The starting design is a 65-residue minibinder that sits against the bacterial RNA-binding protein Hfq, meeting it with two helices and the neighbouring loops.

The target sequence is: MSKVNIQDVFLNAVRKDKIPITIYTMNGVKIMGNVISFDTFTVMLNTNVGQQLIFKHAVSTIIPSKNVSLMIEDDPKVKPASDNGQESK

The starting binder is: SPPPKYIHFDSDEEMEAWVRRIVASIRAAGNSRERILNMFRVNLEGYPPEKAAKVMRAVRKVLDQ

In silico complex, binder last:
């Protein structure tokens, strides 16, 4: 029932790893900085001109400055052999 | 796939609870009253005036506490 929110997984990864991002808004505005925090509706960025609050509904695209490794739980294609046996029974 | 144009709250109480949490967080991060007000004004551009006014009223209420 819990749907994976890919955007939130991405935001958390870049926040934790301190990866700078570029946010493009629906109006075409470009905002660059590091994620401080985010919630259901908003992202807080630390930018070179101060902290900026961005409503998620206004976001068109988010581009990381470095590759970001995401754990996508809904993608069984990358099923490891489960080489460590935390197998069910 | 059309994204929603603005944040939807099921009630004013939900909106106010959210505002209380987010403003407290932004203030704790060291932002002044005026910066917080401006952050919301910018993001509420394009909202219906009634919705924008409700949110701004809630923001000011938290900031005046």
């Amino acid at each position: 029932m819990s749907k994976v929110n890919i955007q939130d997984v991405f935001l958390n990864a870049v926040r934790k790893d301190k990866i700078p991002i570029t946010i493009y808004t629906m109006n075409g505005v470009k905002i660059m900085g590091n994620v401080i925090s985010f919630d259901t509706f908003t992202v807080m960025l630390n930018t070179n001109v101060g902290q900026q609050l961005i409503f998620k509904h206004a976001v068109s695209t988010i581009i990381p400055s470095k590759n970001v490794s995401l754990m996508i739980e809904d993608d069984p294609k990358v099923k490891p052999a489960s080489d460590n046996g935390q197998e069910s029974k | 796939s059309p994204p929603p144009k603005y944040i939807h709250f099921d009630s004013d109480e939900e909106m106010e609870a959210w505002v209380r949490r987010i403003v407290a967080s932004i203030r704790a991060a060291g932002n002044s009253r005026e910066r917080i007000l401006n952050m919301f004004r910018v993001n509420l551009e394009g909202y219906p005036p009634e919705k924008a006014a409700k949110v701004m009223r809630a923001v000011r209420k938290v900031l005046d506490q």

The binder's N-terminal loop lays P4, I7 and F9 over a patch formed by target F41, F55 and H57. In helix 1, W18 hydrogen-bonds to target D39, and I26 covers target M44 and L53. Helix 2 follows the target strand from Q51 to F55, with binder M39, F40 and L44 supplying nonpolar contact and N43 bonding to the strand's backbone. Binder A29, N31 and R35 hydrogen-bond to target Q51, while Y47 rests against target F55.

All structures and binding effects described here come from computation, and none was measured. Each round alters the incumbent, the best design so far, and is judged against it.

What happens when P3A in the N-terminal loop is combined with R35Q in helix 2? The pair is predicted to strengthen binding, and both changes are carried forward. Position 3 has no lasting contact with the target as either residue, and Q35 gives up the arginine's hydrogen bond to the backbone of target Q51. That bond appears dispensable, but the contacts do not explain the gain, and neither change can be credited alone.

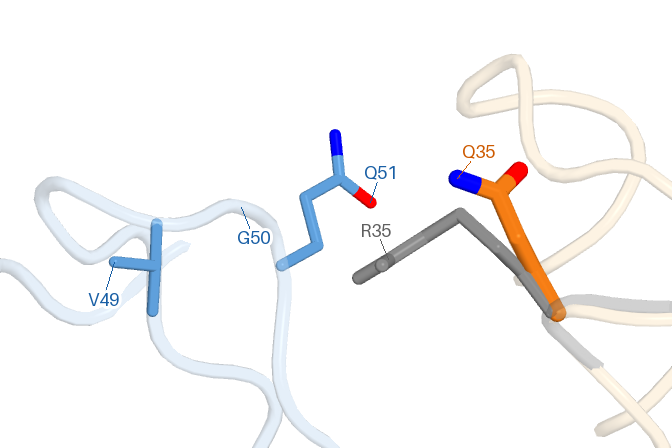
R35Q is shown near target V49, G50 and Q51, with the old side chain gray, the new one orange and target residues blue, as in all close-ups. Here and below, any dashes link polar atoms that lie close in one sampled model; the discussion ignores those that don't recur across predictions.

How does Y6R, in the N-terminal loop, fare? It is predicted to weaken binding greatly. The tyrosine only grazes target H57, whereas the arginine lies against it, and binder I22 gains contact with target L53. However, the incumbent's backbone hydrogen bonds from K5 to target H57 and from A29 to target Q51 disappear, as does M39's contact with Q51. The local gain seems to come with a poorer fit elsewhere.

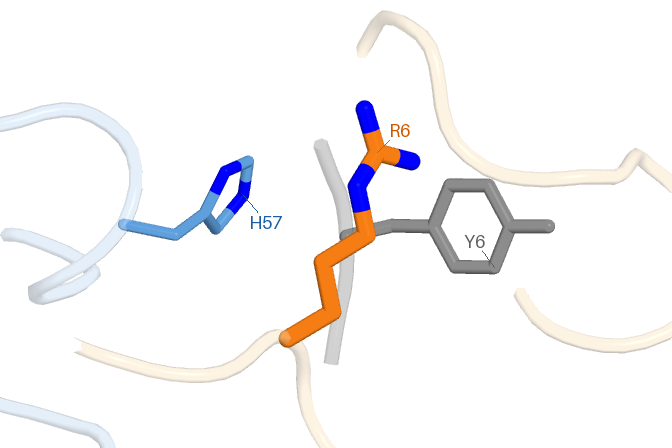
Y6R is shown beside target H57.

What follows from I7M in the same loop together with N43L in helix 2? Binding is predicted to be far worse, and the variant cannot be placed reliably on the target. In the incumbent, I7 touches target F41 and F55, and N43 hydrogen-bonds to the backbone of target L53 and F55. Leucine's side chain cannot make such bonds, and methionine is more flexible than isoleucine, so either could be responsible.

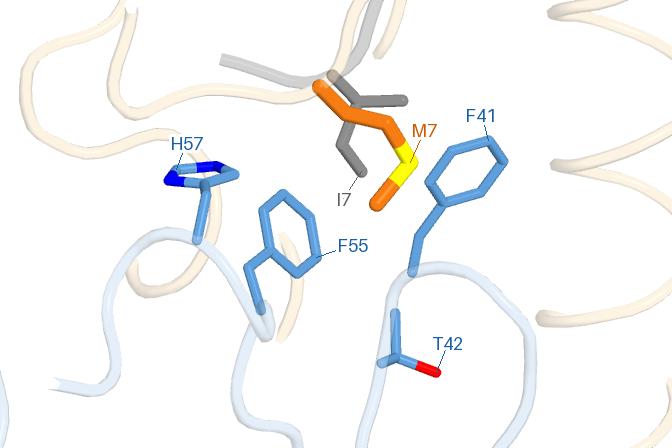
I7M is shown with target F41, T42, F55 and H57, the variant laid onto the incumbent's pose.

And K5I in the loop, paired with I26E in helix 1? This variant underperforms badly in silico, with no dependable binding position. Binder K5 normally lies against target H57 and bonds to it through the backbone, while I26 covers target M44 and L53. Putting a charge against those greasy side chains is plausibly costly, though the loop change may also contribute.

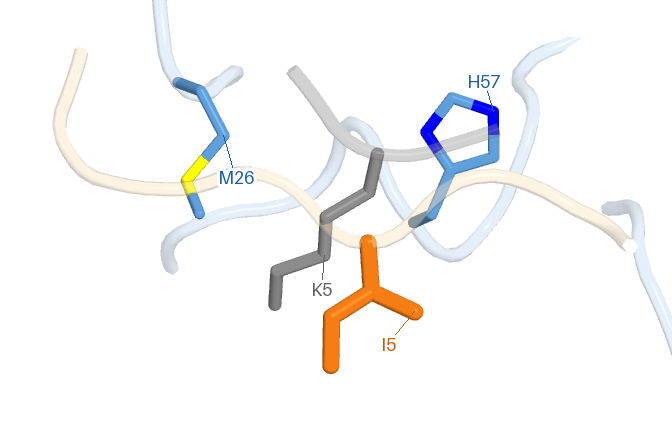
K5I is shown near target M26 and H57, superimposed on the incumbent's pose.

What does F9W do in the N-terminal loop? The change is predicted to impair binding. Tryptophan still meets target F41, as the phenylalanine does, and binder I22 picks up target L53. No lost contact explains the result, but the larger ring system may fit this spot less well.

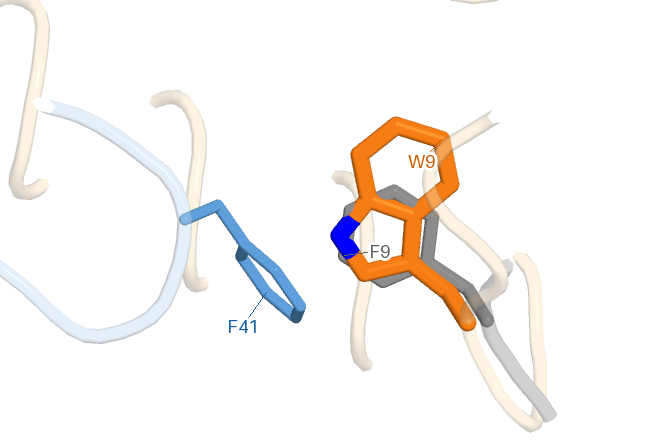
F9W is shown against target F41.

What about F9L at the same position? It is predicted to be very harmful. Leucine also keeps contact with target F41, binder I22 again reaches target L53, and binder R21 even forms a salt bridge with target D39. Taken with the tryptophan result, this suggests that an aromatic ring matters opposite F41, and that phenylalanine's size suits it best.

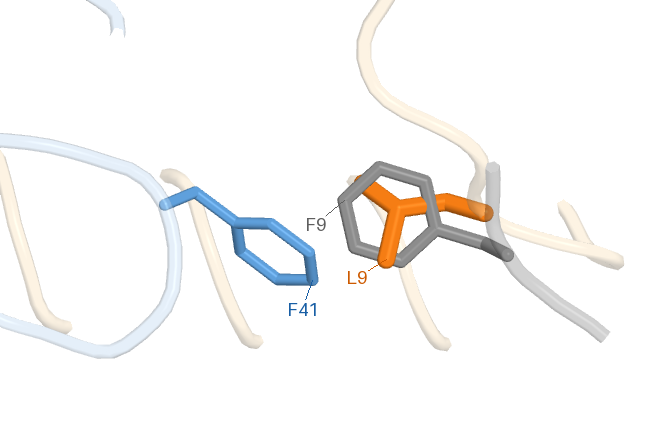
F9L is shown against target F41.

How do N31L, in the loop between the helices, and L44D, in helix 2, work together? They are predicted to weaken binding severely, leaving the binder's placement uncertain. The incumbent uses N31 to hydrogen-bond to target Q51 and L44 to contact target F55. One change removes a polar partner and the other brings a charge to an aromatic face, so both are plausible causes.

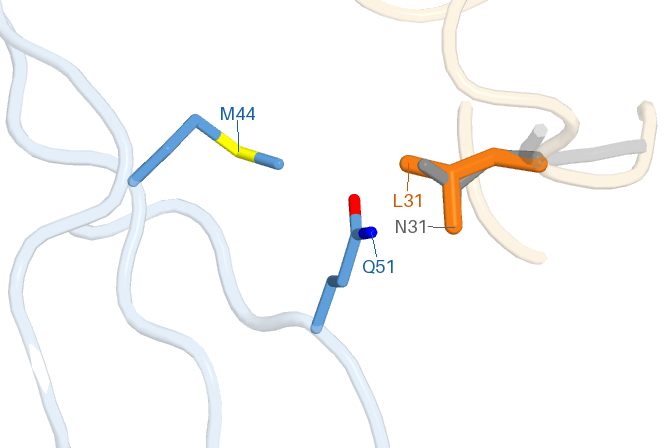
N31L is shown with target M44 and Q51, the variant overlaid on the incumbent's pose.

What is the effect of I7S alone in the N-terminal loop? The variant is predicted to bind much worse, and no trustworthy complex emerges. Binder I7 spans the rings of target F41 and F55, which a small, polar serine is unlikely to cover. This isolated change argues that nonpolar bulk matters here.

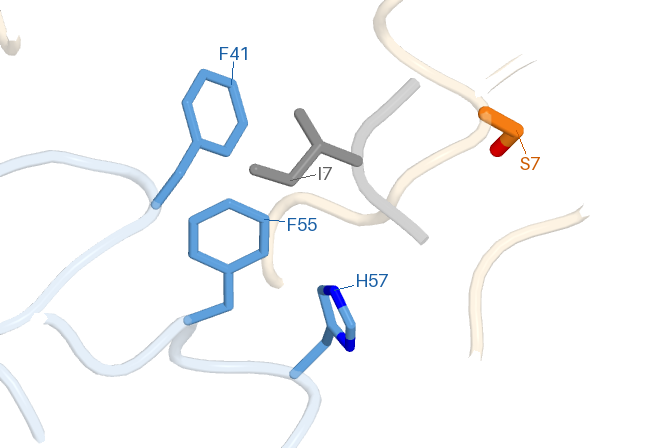
I7S is shown with target F41, F55 and H57, laid onto the incumbent's pose.

Where does Y47S, in the loop after helix 2, lead? It is predicted to impair binding sharply. The tyrosine lies against target F55 and H57 and hydrogen-bonds to H57, whereas serine makes no lasting contact. The backbone bonds from binder K5 to target H57 and from A29 to target Q51 also go. Serine keeps a hydroxyl but apparently lacks the reach and surface that the ring provides.

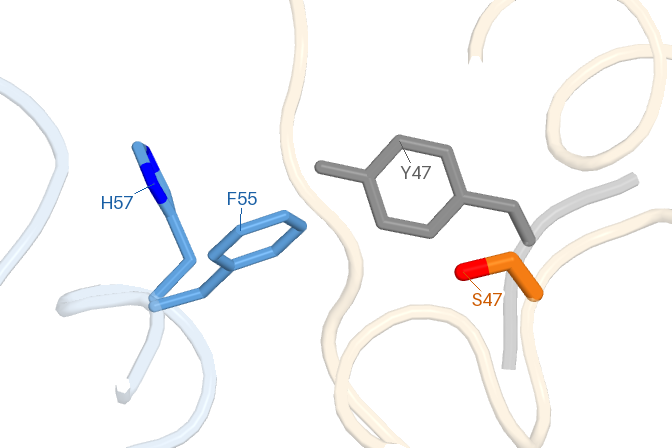
Y47S is shown near target F55 and H57.

How does helix 1 respond to W18L? The change is predicted to be highly harmful, and the binder has no convincing position on the target. W18 hydrogen-bonds to target D39 while touching target F41, T42 and F55. Leucine has neither the broad ring surface nor a side-chain hydrogen-bond donor, and either loss could matter.

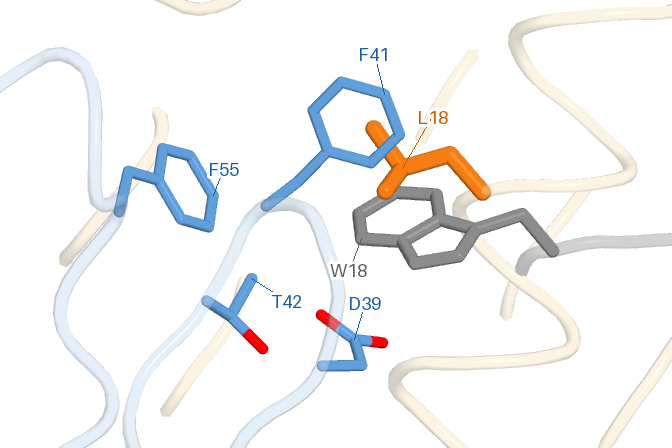
W18L is shown with target D39, F41, T42 and F55.

What comes of K5A in the loop plus N43S in helix 2? The combination underperforms by a wide margin in silico and yields no reliable docking. Alanine trims the side chain that lies against target H57. Serine is polar, but probably too short to reproduce the asparagine's bonds to the backbone of target L53 and F55. The two effects cannot be separated.

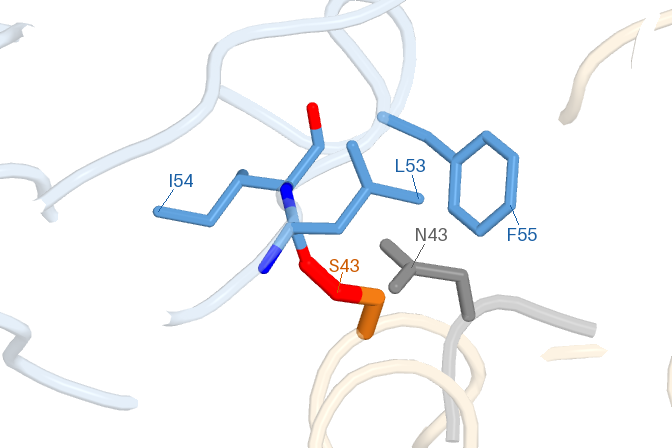
N43S is shown beside target L53, I54 and F55.

How does I26L in helix 1 do alongside Y47V in the loop after helix 2? Together they are predicted to weaken binding greatly. L26 keeps target M44 but loses L53, which binder I22 now touches, and V47 loses the tyrosine's hold on target F55 and H57. The backbone bonds from binder K5 and A29 vanish, just as with Y47S. Losing the tyrosine may therefore be enough to explain the result, leaving I26L's own effect unknown.

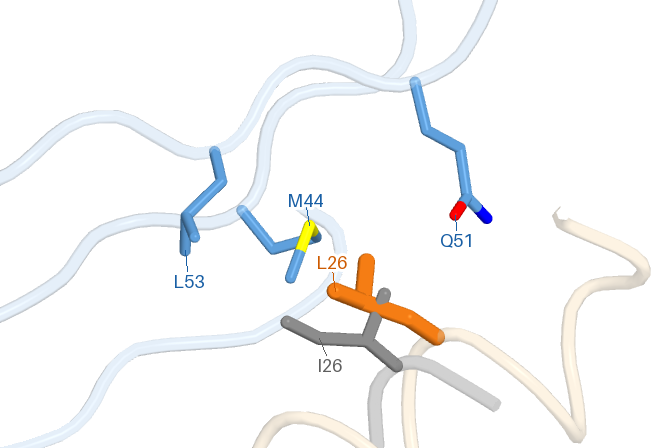
I26L is shown with target M44, Q51 and L53.

What if helix 2 receives both N43K and L44R? Predicted binding is far worse, with no credible arrangement of the complex. In the incumbent, both residues touch target F55, and N43 also bonds to the strand's backbone. Long, positively charged side chains seem ill suited to this largely nonpolar site, and lysine lacks the amide that can both donate and accept hydrogen bonds.

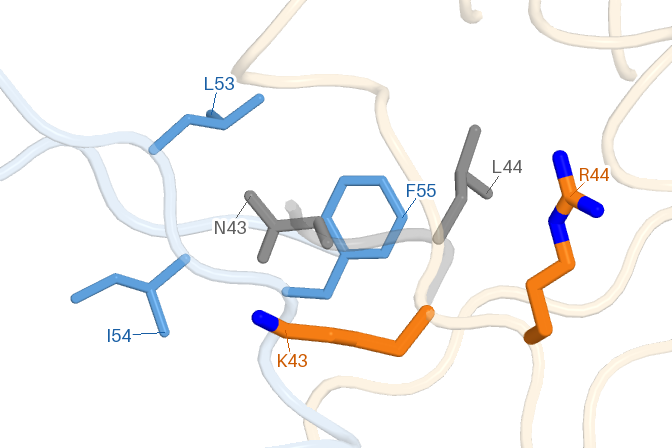
N43K and L44R are shown with target L53, I54 and F55, overlaid on the incumbent's pose.

What does A29L in helix 1 bring? It is predicted to improve binding, and the variant becomes the incumbent. Alanine contributes a backbone hydrogen bond to target Q51. Leucine keeps that bond and adds side-chain contact with target I36 and Q51, so the gain probably comes from covering more surface without displacing an existing interaction.

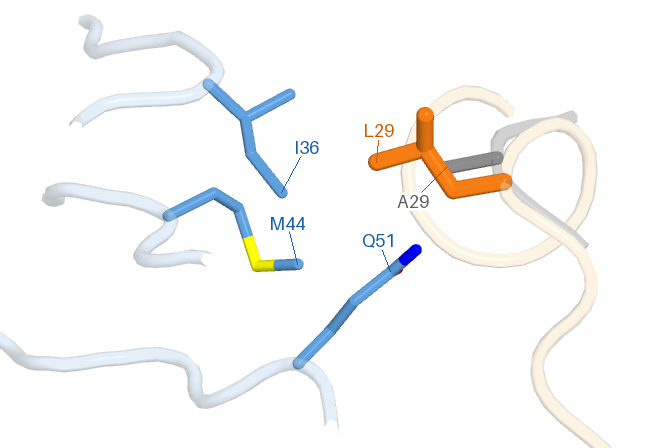
A29L is shown with target I36, M44 and Q51.

How does W18F in helix 1 combine with F40I in helix 2? The pair is predicted to impair binding severely, and the binder's position becomes doubtful. Phenylalanine cannot supply the tryptophan's hydrogen bond to target D39, while isoleucine removes a ring that rests on target L53 and F55. This round alone cannot divide the blame.

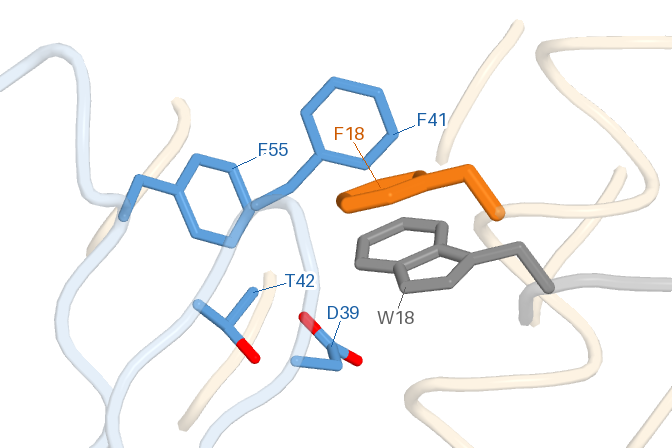
W18F is shown with target D39, F41, T42 and F55.

And W18F by itself? It is predicted to be very harmful, again with no dependable placement. This change suffices for a large loss, so the previous round says little about F40I. Since neither leucine nor phenylalanine substitutes, the site seems to need tryptophan's bond to target D39, its wider coverage of target F41, T42 and F55, or both.

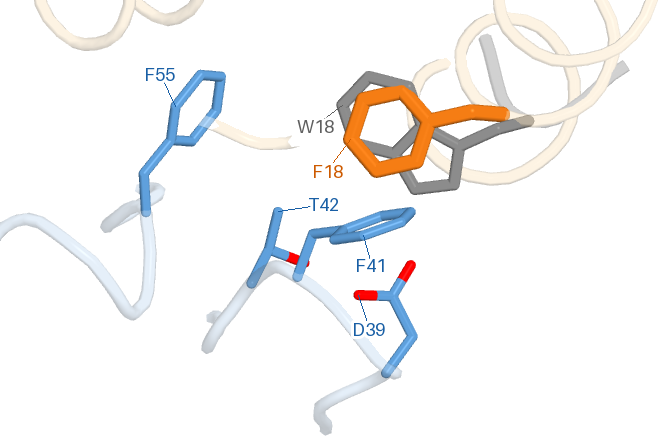
W18F is shown with target D39, F41, T42 and F55, superimposed on the incumbent's pose.

What does K5L do in the N-terminal loop? The variant underperforms markedly in silico. In the current incumbent, K5 only brushes target M26 and H57, and leucine brushes just H57. Farther away, binder M39 gains target M44, but L29 loses its backbone bond to target Q51. The faint local contacts do not explain so large an effect.

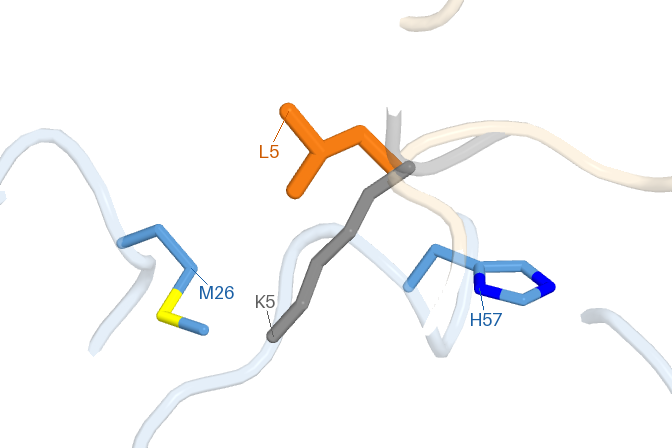
K5L is shown near target M26 and H57.

What results from I22V in helix 1 with N31D in the loop between the helices? Binding is predicted to be much worse, and the complex cannot be modelled with confidence. Valine shortens a residue that only skims target D39, T42 and L53. Aspartate puts a charge in place of the amide that bonds to target Q51. Either may be at fault.

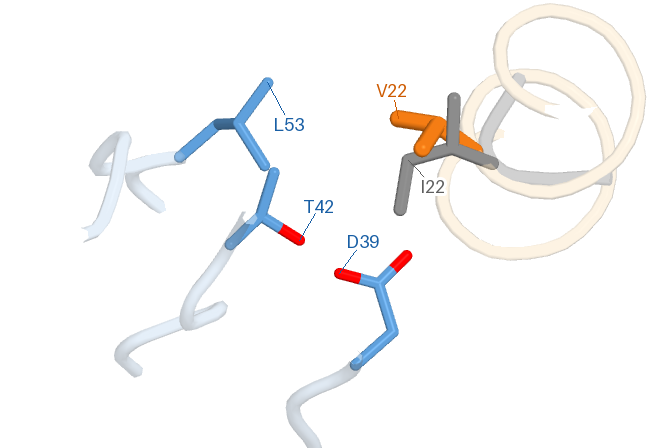
I22V is shown with target D39, T42 and L53, laid onto the incumbent's pose.

The best design overall carries P3A, R35Q and A29L. It is predicted to bind better than the starting design, and its interface is modelled with confidence.

Its sequence is: SPAPKYIHFDSDEEMEAWVRRIVASIRALGNSREQILNMFRVNLEGYPPEKAAKVMRAVRKVLDQ

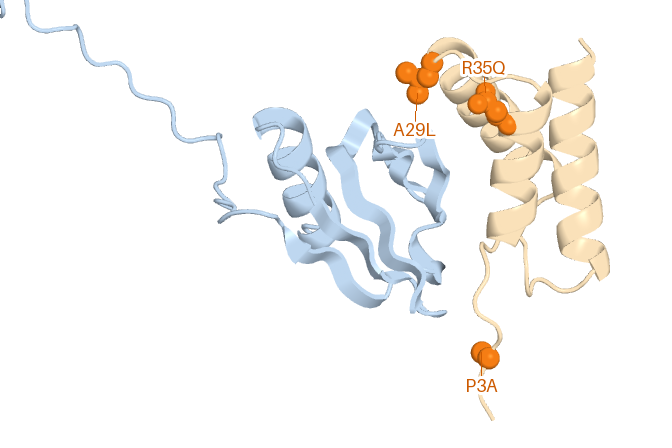
The whole final complex is shown with the target pale blue, the binder pale orange and the side chains that differ from the start as orange spheres.

For this target, the predictions favor close nonpolar coverage of F41, F55 and their neighbours, secured by well-placed hydrogen bonds. The clearest preferences on the binder are tryptophan at 18 to reach target D39, isoleucine at 7 across target F41 and F55, phenylalanine at 9 against F41, and tyrosine at 47 against F55 and H57. Leucine at 29 usefully extends the interface to target I36, and the bond from R35 appears unnecessary.

Along the target strand, the favored design keeps nonpolar I26, M39, F40 and L44, with the amides of N31 and N43 bonding to target Q51 and the strand's backbone. Support for these is less direct, since M39 is untested and the others change only in pairs. The predictions argue against shrinking the aromatic residues, putting charges on the nonpolar patch, or assuming that lightly touching residues such as K5 and Y6 are free to vary. They favor added contact that leaves the existing fit intact.